# Reworking a helical minibinder against the BRWD1 bromodomain

The starting design is a 70-residue minibinder that lays two helices against a bromodomain of Bromodomain and WD repeat-containing protein 1 (BRWD1).

Target sequence: YVESNWKKQCKELVNLIFQCEDSEPFRQPVDLVEYPDYRDIIDTPMDFGTVRETLDAGNYDSPLEFCKDIRLIFSNAKAYTPNKRSKIYSMTLRLSALFEEKMKKI

Starting binder: SIEEYEAAIREIRRMLAAAIEEYEDTKEEEEQADGEEAEEDELELRVLEGEIEWLIQMLREEQERLRRLQ

Structure prediction before any mutation:
């Protein structure tokens, strides 16, 4: 029951992130038709929809694996959009701060 | 298993070293930045501090679990 507690907490955190407007660009895989150079820069795409599916399927074995995927979403966004004045970069930073604050309790 | 805990510890140490390096780099940028750039660097430093604190906690937990098996 201790192990299922972190899964429940992670599911609640992902649900909270989906309710945040800042998550909108990251809820599904980046569309390669819109961004044809994306895979030239990003080796391993990740998004909150994929994380939620993996979590719901019980396919994370630890909080560490979950956090690696979430932080990959943020690092991909910064790598693809390195302009710190962009809206995407600002949204990424705000989500990152919320995520790290909530993860302290897990 | 012992091997699984040792692998997790190595991975956490690698992630921690990378996060600390990024923190130090961002700290240098923040000290030279003005205005809005400094504010965003400050937020990024707080994000990195949270990641580092969490990784330290995970490292201690994995090390304790390994210690109990030995």

The binder's second helix makes most of the contacts. Its Trp54 rests among target Pro63, Leu64, Cys67 and Met103, while Leu43 and Val47 cover the target's Leu93, Ser96 and Ala97. From the first helix, Ile12 and Met15 meet target Leu64, and acidic side chains on both helices pair with target lysines.

All structures here are computed, and each outcome is inferred from how a prediction model rates the interface, with nothing measured.

## Variant 1: Glu44 to Val, Val47 to Arg, Trp54 to Tyr

With these three second-helix replacements, the design is far less likely to bind, by the model. Originally, Glu44 forms a salt bridge with target Lys78 and a hydrogen bond to Tyr89, while the other two supply packing. The variant cannot be placed reliably on the target, so no single cause can be identified. The start remains the running best.

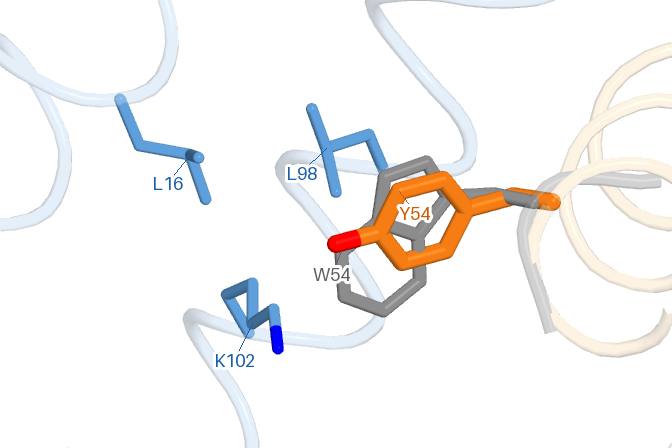
Trp54 to Tyr, with the old binder overlaid on the new pose, the old side chain gray, the new one orange, and target Leu16, Leu98 and Lys102 blue. These views use one predicted model apiece and draw its polar contacts as dashes; the text follows the consensus of the predictions, so the two can differ.

## Variant 2: Glu37 to Asp, Glu40 to Arg, Glu51 to Met

The modelled interface improves, and this becomes the running best. Asp37 pairs with target Arg85, where Glu37 had no steady partner. Arg40 keeps contact with target Lys84 and trades Ser90 and Leu93 for Tyr89, despite sitting near the like-charged Arg85.

Met51 still lies against target Arg71, giving up a salt bridge but removing a negative charge beside target Glu100. That relief may help, though the three effects cannot be separated.

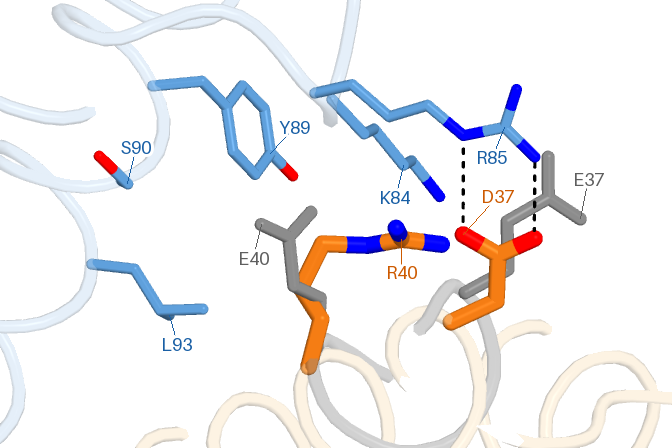
Glu40 to Arg and Glu37 to Asp, with target Lys84, Arg85 and Tyr89.

## Variant 3: Arg40 to Gln, Met51 to Gln, Trp54 to Gln

Three glutamines make a far poorer predicted binder. Gln40 hydrogen-bonds to the backbone of target Lys84 but leaves Tyr89, and Gln51 stays against target Arg71. Gln54 gains a hydrogen bond to Arg71 while losing target Pro63, Leu64 and Cys67. Taking a broad ring off that nonpolar patch is a plausible cost.

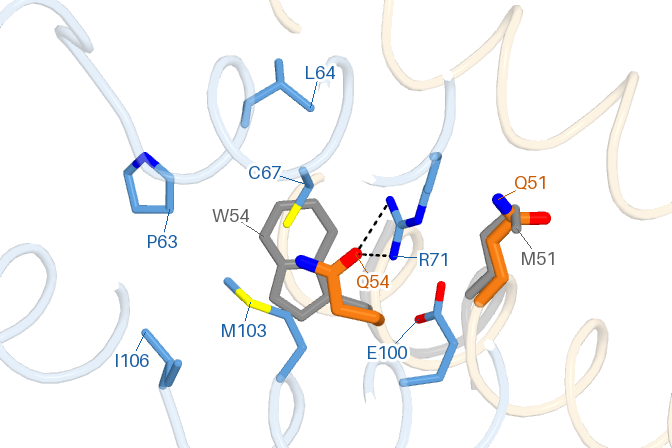
Trp54 to Gln and Met51 to Gln, with target Leu64, Cys67, Arg71 and Met103.

## Variant 4: Asp37 to Met, Arg40 to Trp, Trp54 to Phe

This set is predicted to be severely damaging. Met37 touches target Lys84 and Arg85 but cannot form the salt bridge, and Trp40 shifts from target Lys84 and Tyr89 to Ser90 and Leu93. Phe54 keeps the tryptophan's neighbours, so the harm may come from its smaller ring, from the two lost charges, or from both.

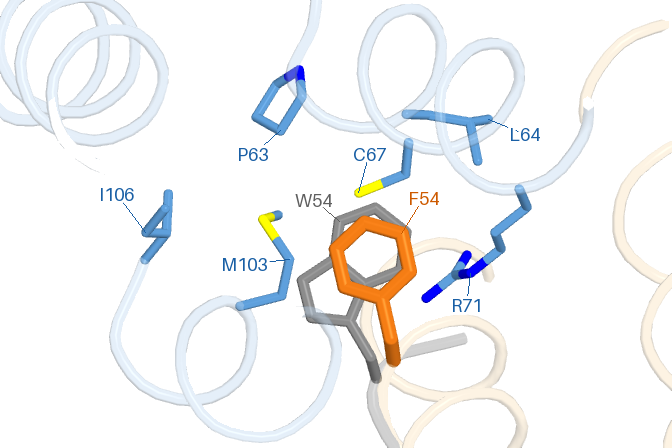
Trp54 to Phe, among target Pro63, Leu64, Cys67 and Met103.

## Variant 5: Gly50 to Ser

Serine is predicted to be tolerated, with no clear gain, and is not kept. Both residues only graze target Glu100 and Lys104 from the second helix. A salt bridge appears elsewhere, between binder Glu22 and target Lys78, without apparent net benefit.

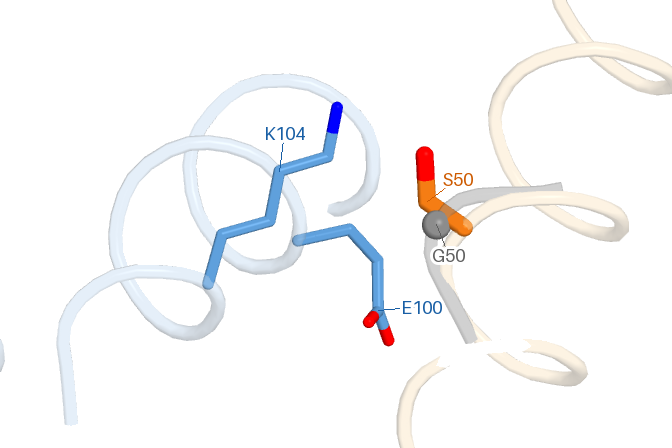
Gly50 to Ser, beside target Glu100 and Lys104.

## Variant 6: Ala18 to Gly

By the model, binding is about as likely as before, so the running best keeps alanine. Neither residue makes steady target contact from this first-helix position, which probably explains why the methyl group matters little.

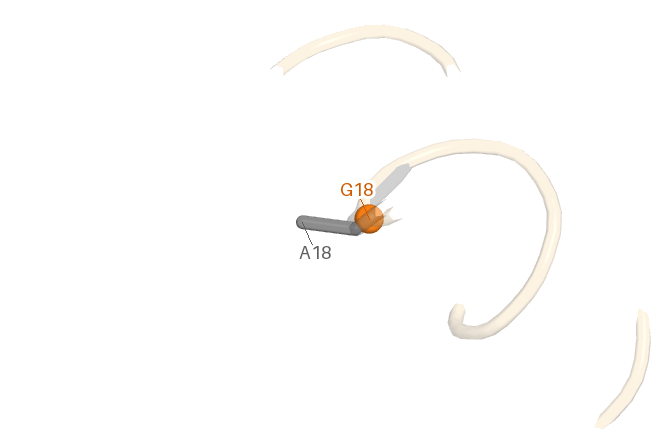
Ala18 to Gly, with no target residue near enough to draw.

## Variant 7: Gln57 to Arg

Arginine gives a slightly better predicted binder and is carried forward. Gln57 has no lasting target contact, whereas Arg57 reaches from the second helix to the backbone of target Met103, Lys104 and Ile106. Its long side chain ends in several hydrogen-bond donors, which likely suit the carbonyls exposed where the target helix ends.

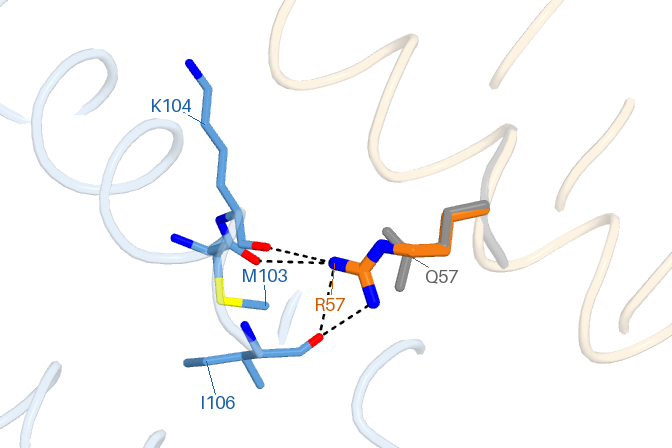
Gln57 to Arg, with target Met103, Lys104 and Ile106.

## Variant 8: Ile12 to Leu, Val47 to Ile, Leu55 to Asp

Together these replacements are predicted to be advantageous, and all join the running best. Leu12 keeps the contact with target Leu64. Ile47, one carbon larger than valine, adds target Leu93 to Ser96 and Ala97. Leu55 only brushes the target, but Asp55 forms a salt bridge with its Arg71. Fuller packing and the new charge pair could both contribute.

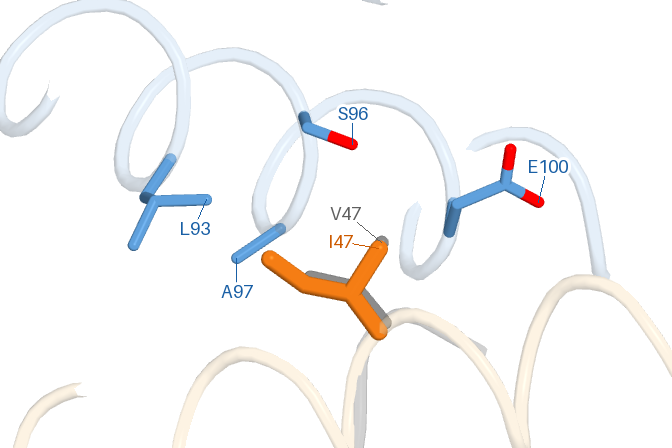
Val47 to Ile, with target Leu93, Ser96 and Ala97.

## Variant 9: Lys27 to Leu

The modelled interface is essentially unchanged, and lysine stays. Neither side chain engages the target steadily from this spot on the first helix, so the charge seems unimportant to the interface.

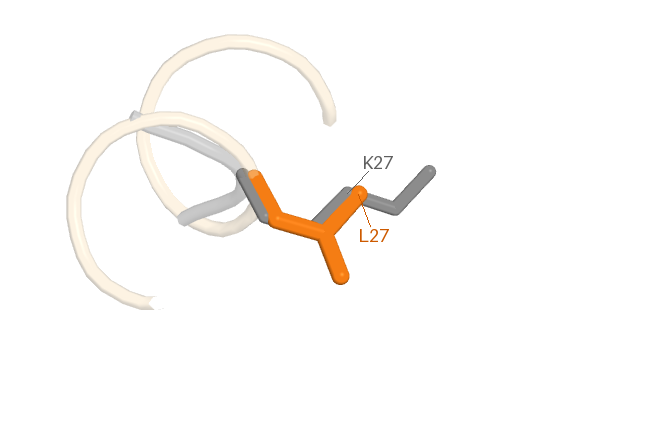
Lys27 to Leu, with no target residue within drawing range.

## Variant 10: Glu44 to Met, Ile47 to Ser, Met51 to Glu

This variant is slightly less likely to bind, by the model, and is set aside. Met44 still lies against target Tyr89 and Leu93 but loses the polar links to Lys78 and Tyr89. Ser47 exchanges target Leu93 for a hydrogen bond to Ser96, and Glu51 returns a negative charge beside target Glu100. New contacts, including binder Glu53 with target Lys104, may soften the loss.

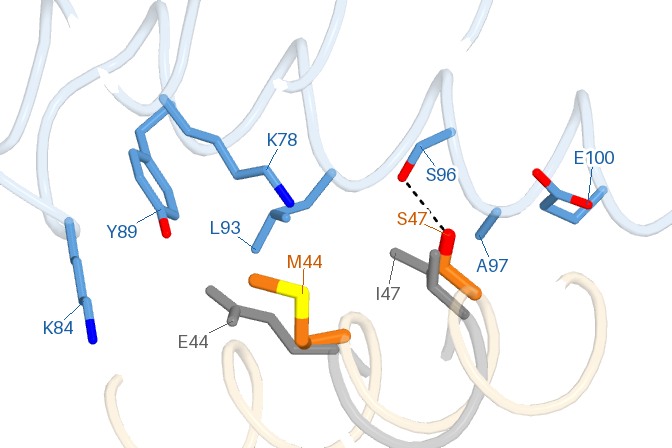
Ile47 to Ser and Glu44 to Met, with target Lys78, Tyr89, Leu93 and Ser96.

## Variant 11: Arg40 to Tyr

This replacement alone makes the modelled interface deteriorate. Tyr40 retains target Lys84 and Leu93 and adds Arg85 and Ser90, but loses Tyr89. Binder Asp41 and Glu44 also gain salt bridges to target Lys84. Losing Tyr89 may matter, but with so much gained, the contacts do not fully explain the preference for arginine.

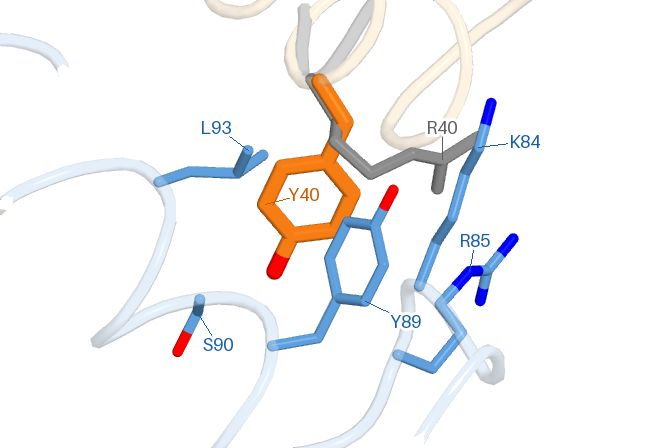
Arg40 to Tyr, with target Lys84, Arg85, Tyr89, Ser90 and Leu93.

## Variant 12: Arg40 to Met, Met51 to Glu, Arg57 to Met

The result is a poorer predicted binder than the running best. Met57 cannot make arginine's hydrogen bonds to the target backbone, and Glu51 again sits near target Glu100. Met40 leaves target Lys84 but keeps Tyr89, so that contact alone does not protect this combination.

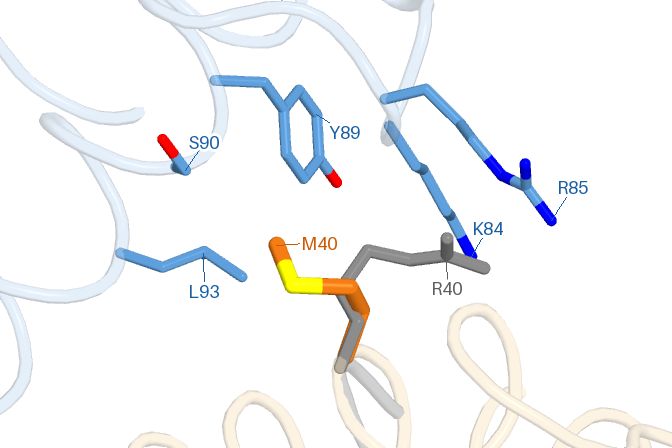
Arg40 to Met, with target Lys84, Tyr89, Ser90 and Leu93.

## Variant 13: Glu44 to Leu, Met51 to Trp, Trp54 to Leu

Here the modelled interface deteriorates sharply. Leu44 forfeits the polar links to target Lys78 and Tyr89. Leu54 keeps target Cys67 and Met103 but no longer reaches Pro63 or Leu64, and cannot hydrogen-bond to the Met103 backbone as tryptophan does. Trp51 rests only on target Arg71, so it apparently cannot stand in for the lost ring.

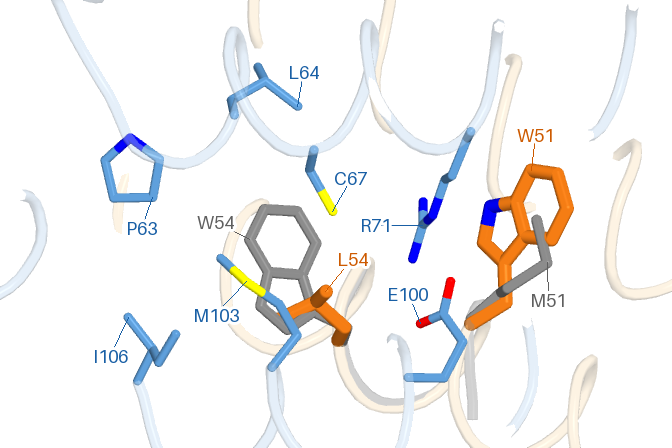
Trp54 to Leu and Met51 to Trp, with target Pro63, Leu64, Cys67, Arg71 and Met103.

## Variant 14: Glu29 to Asp, Arg40 to Tyr, Arg57 to Trp

The combination is predicted to be damaging and is dropped. On the first helix, the shorter Asp29 loses the salt bridge to target Lys84. Trp57 merely skims target Ile106, without the backbone hydrogen bonds. Tyr40 again leaves target Tyr89, and since it is unfavourable alone, the cost of the other two is uncertain.

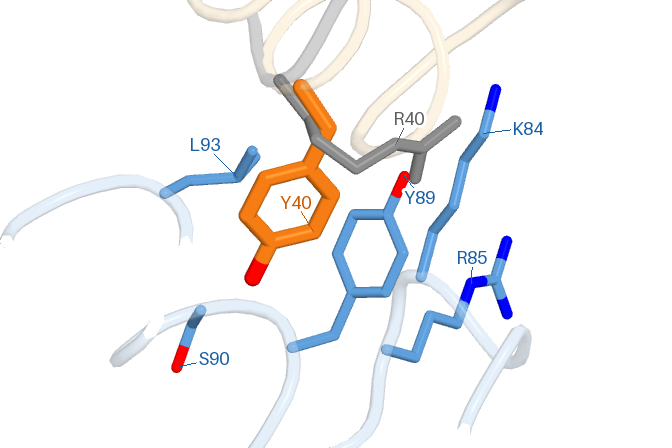
Arg40 to Tyr, near target Lys84, Tyr89, Ser90 and Leu93.

## What this target wants from a binder

The overall best is variant 8, a far better predicted binder than the start. It carries Leu12, Asp37, Arg40, Ile47, Met51, Asp55 and Arg57.

Final binder: SIEEYEAAIRELRRMLAAAIEEYEDTKEEEEQADGEDAERDELELRILEGMIEWDIRMLREEQERLRRLQ

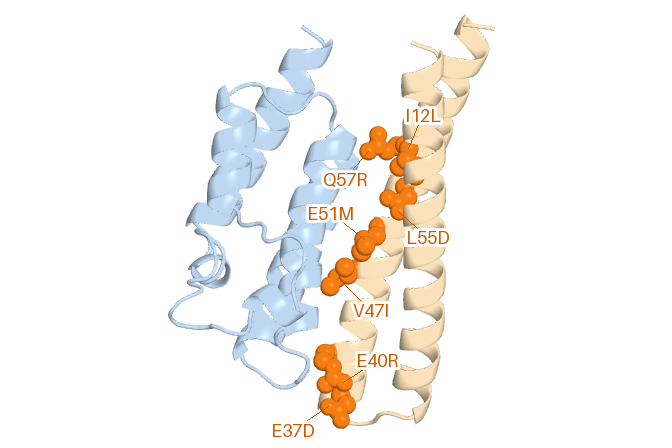
The final complex, with the target pale blue, the binder pale orange and side chains that differ from the start as orange spheres.

The predictions favor nonpolar cover for two patches. Binder Trp54, Leu12 and Met15 gather around target Leu64, while binder Leu43 and Ile47 meet target Leu93. Between them, uncharged Met51 appears to suit the target's oppositely charged Arg71 and Glu100.

Around this packing, the favored design offers acids to the target's basic residues: Glu11 to Lys68, Glu22 and Glu44 to Lys78, Glu29 to Lys84, Asp37 to Arg85, and Asp55 to Arg71. Two binder arginines have support from single replacements: Arg40 is preferred to tyrosine, and Arg57, bonding to the target backbone, is slightly preferred to glutamine.

The predictions argue against replacing binder Trp54, since every variant without it fares far worse, although always alongside other replacements. With the same caveat, they discourage a nonpolar residue at binder position 44 or an acid at 51. The replacements tried at 18, 27 and 50, which have little or no target contact, offer no clear predicted gain.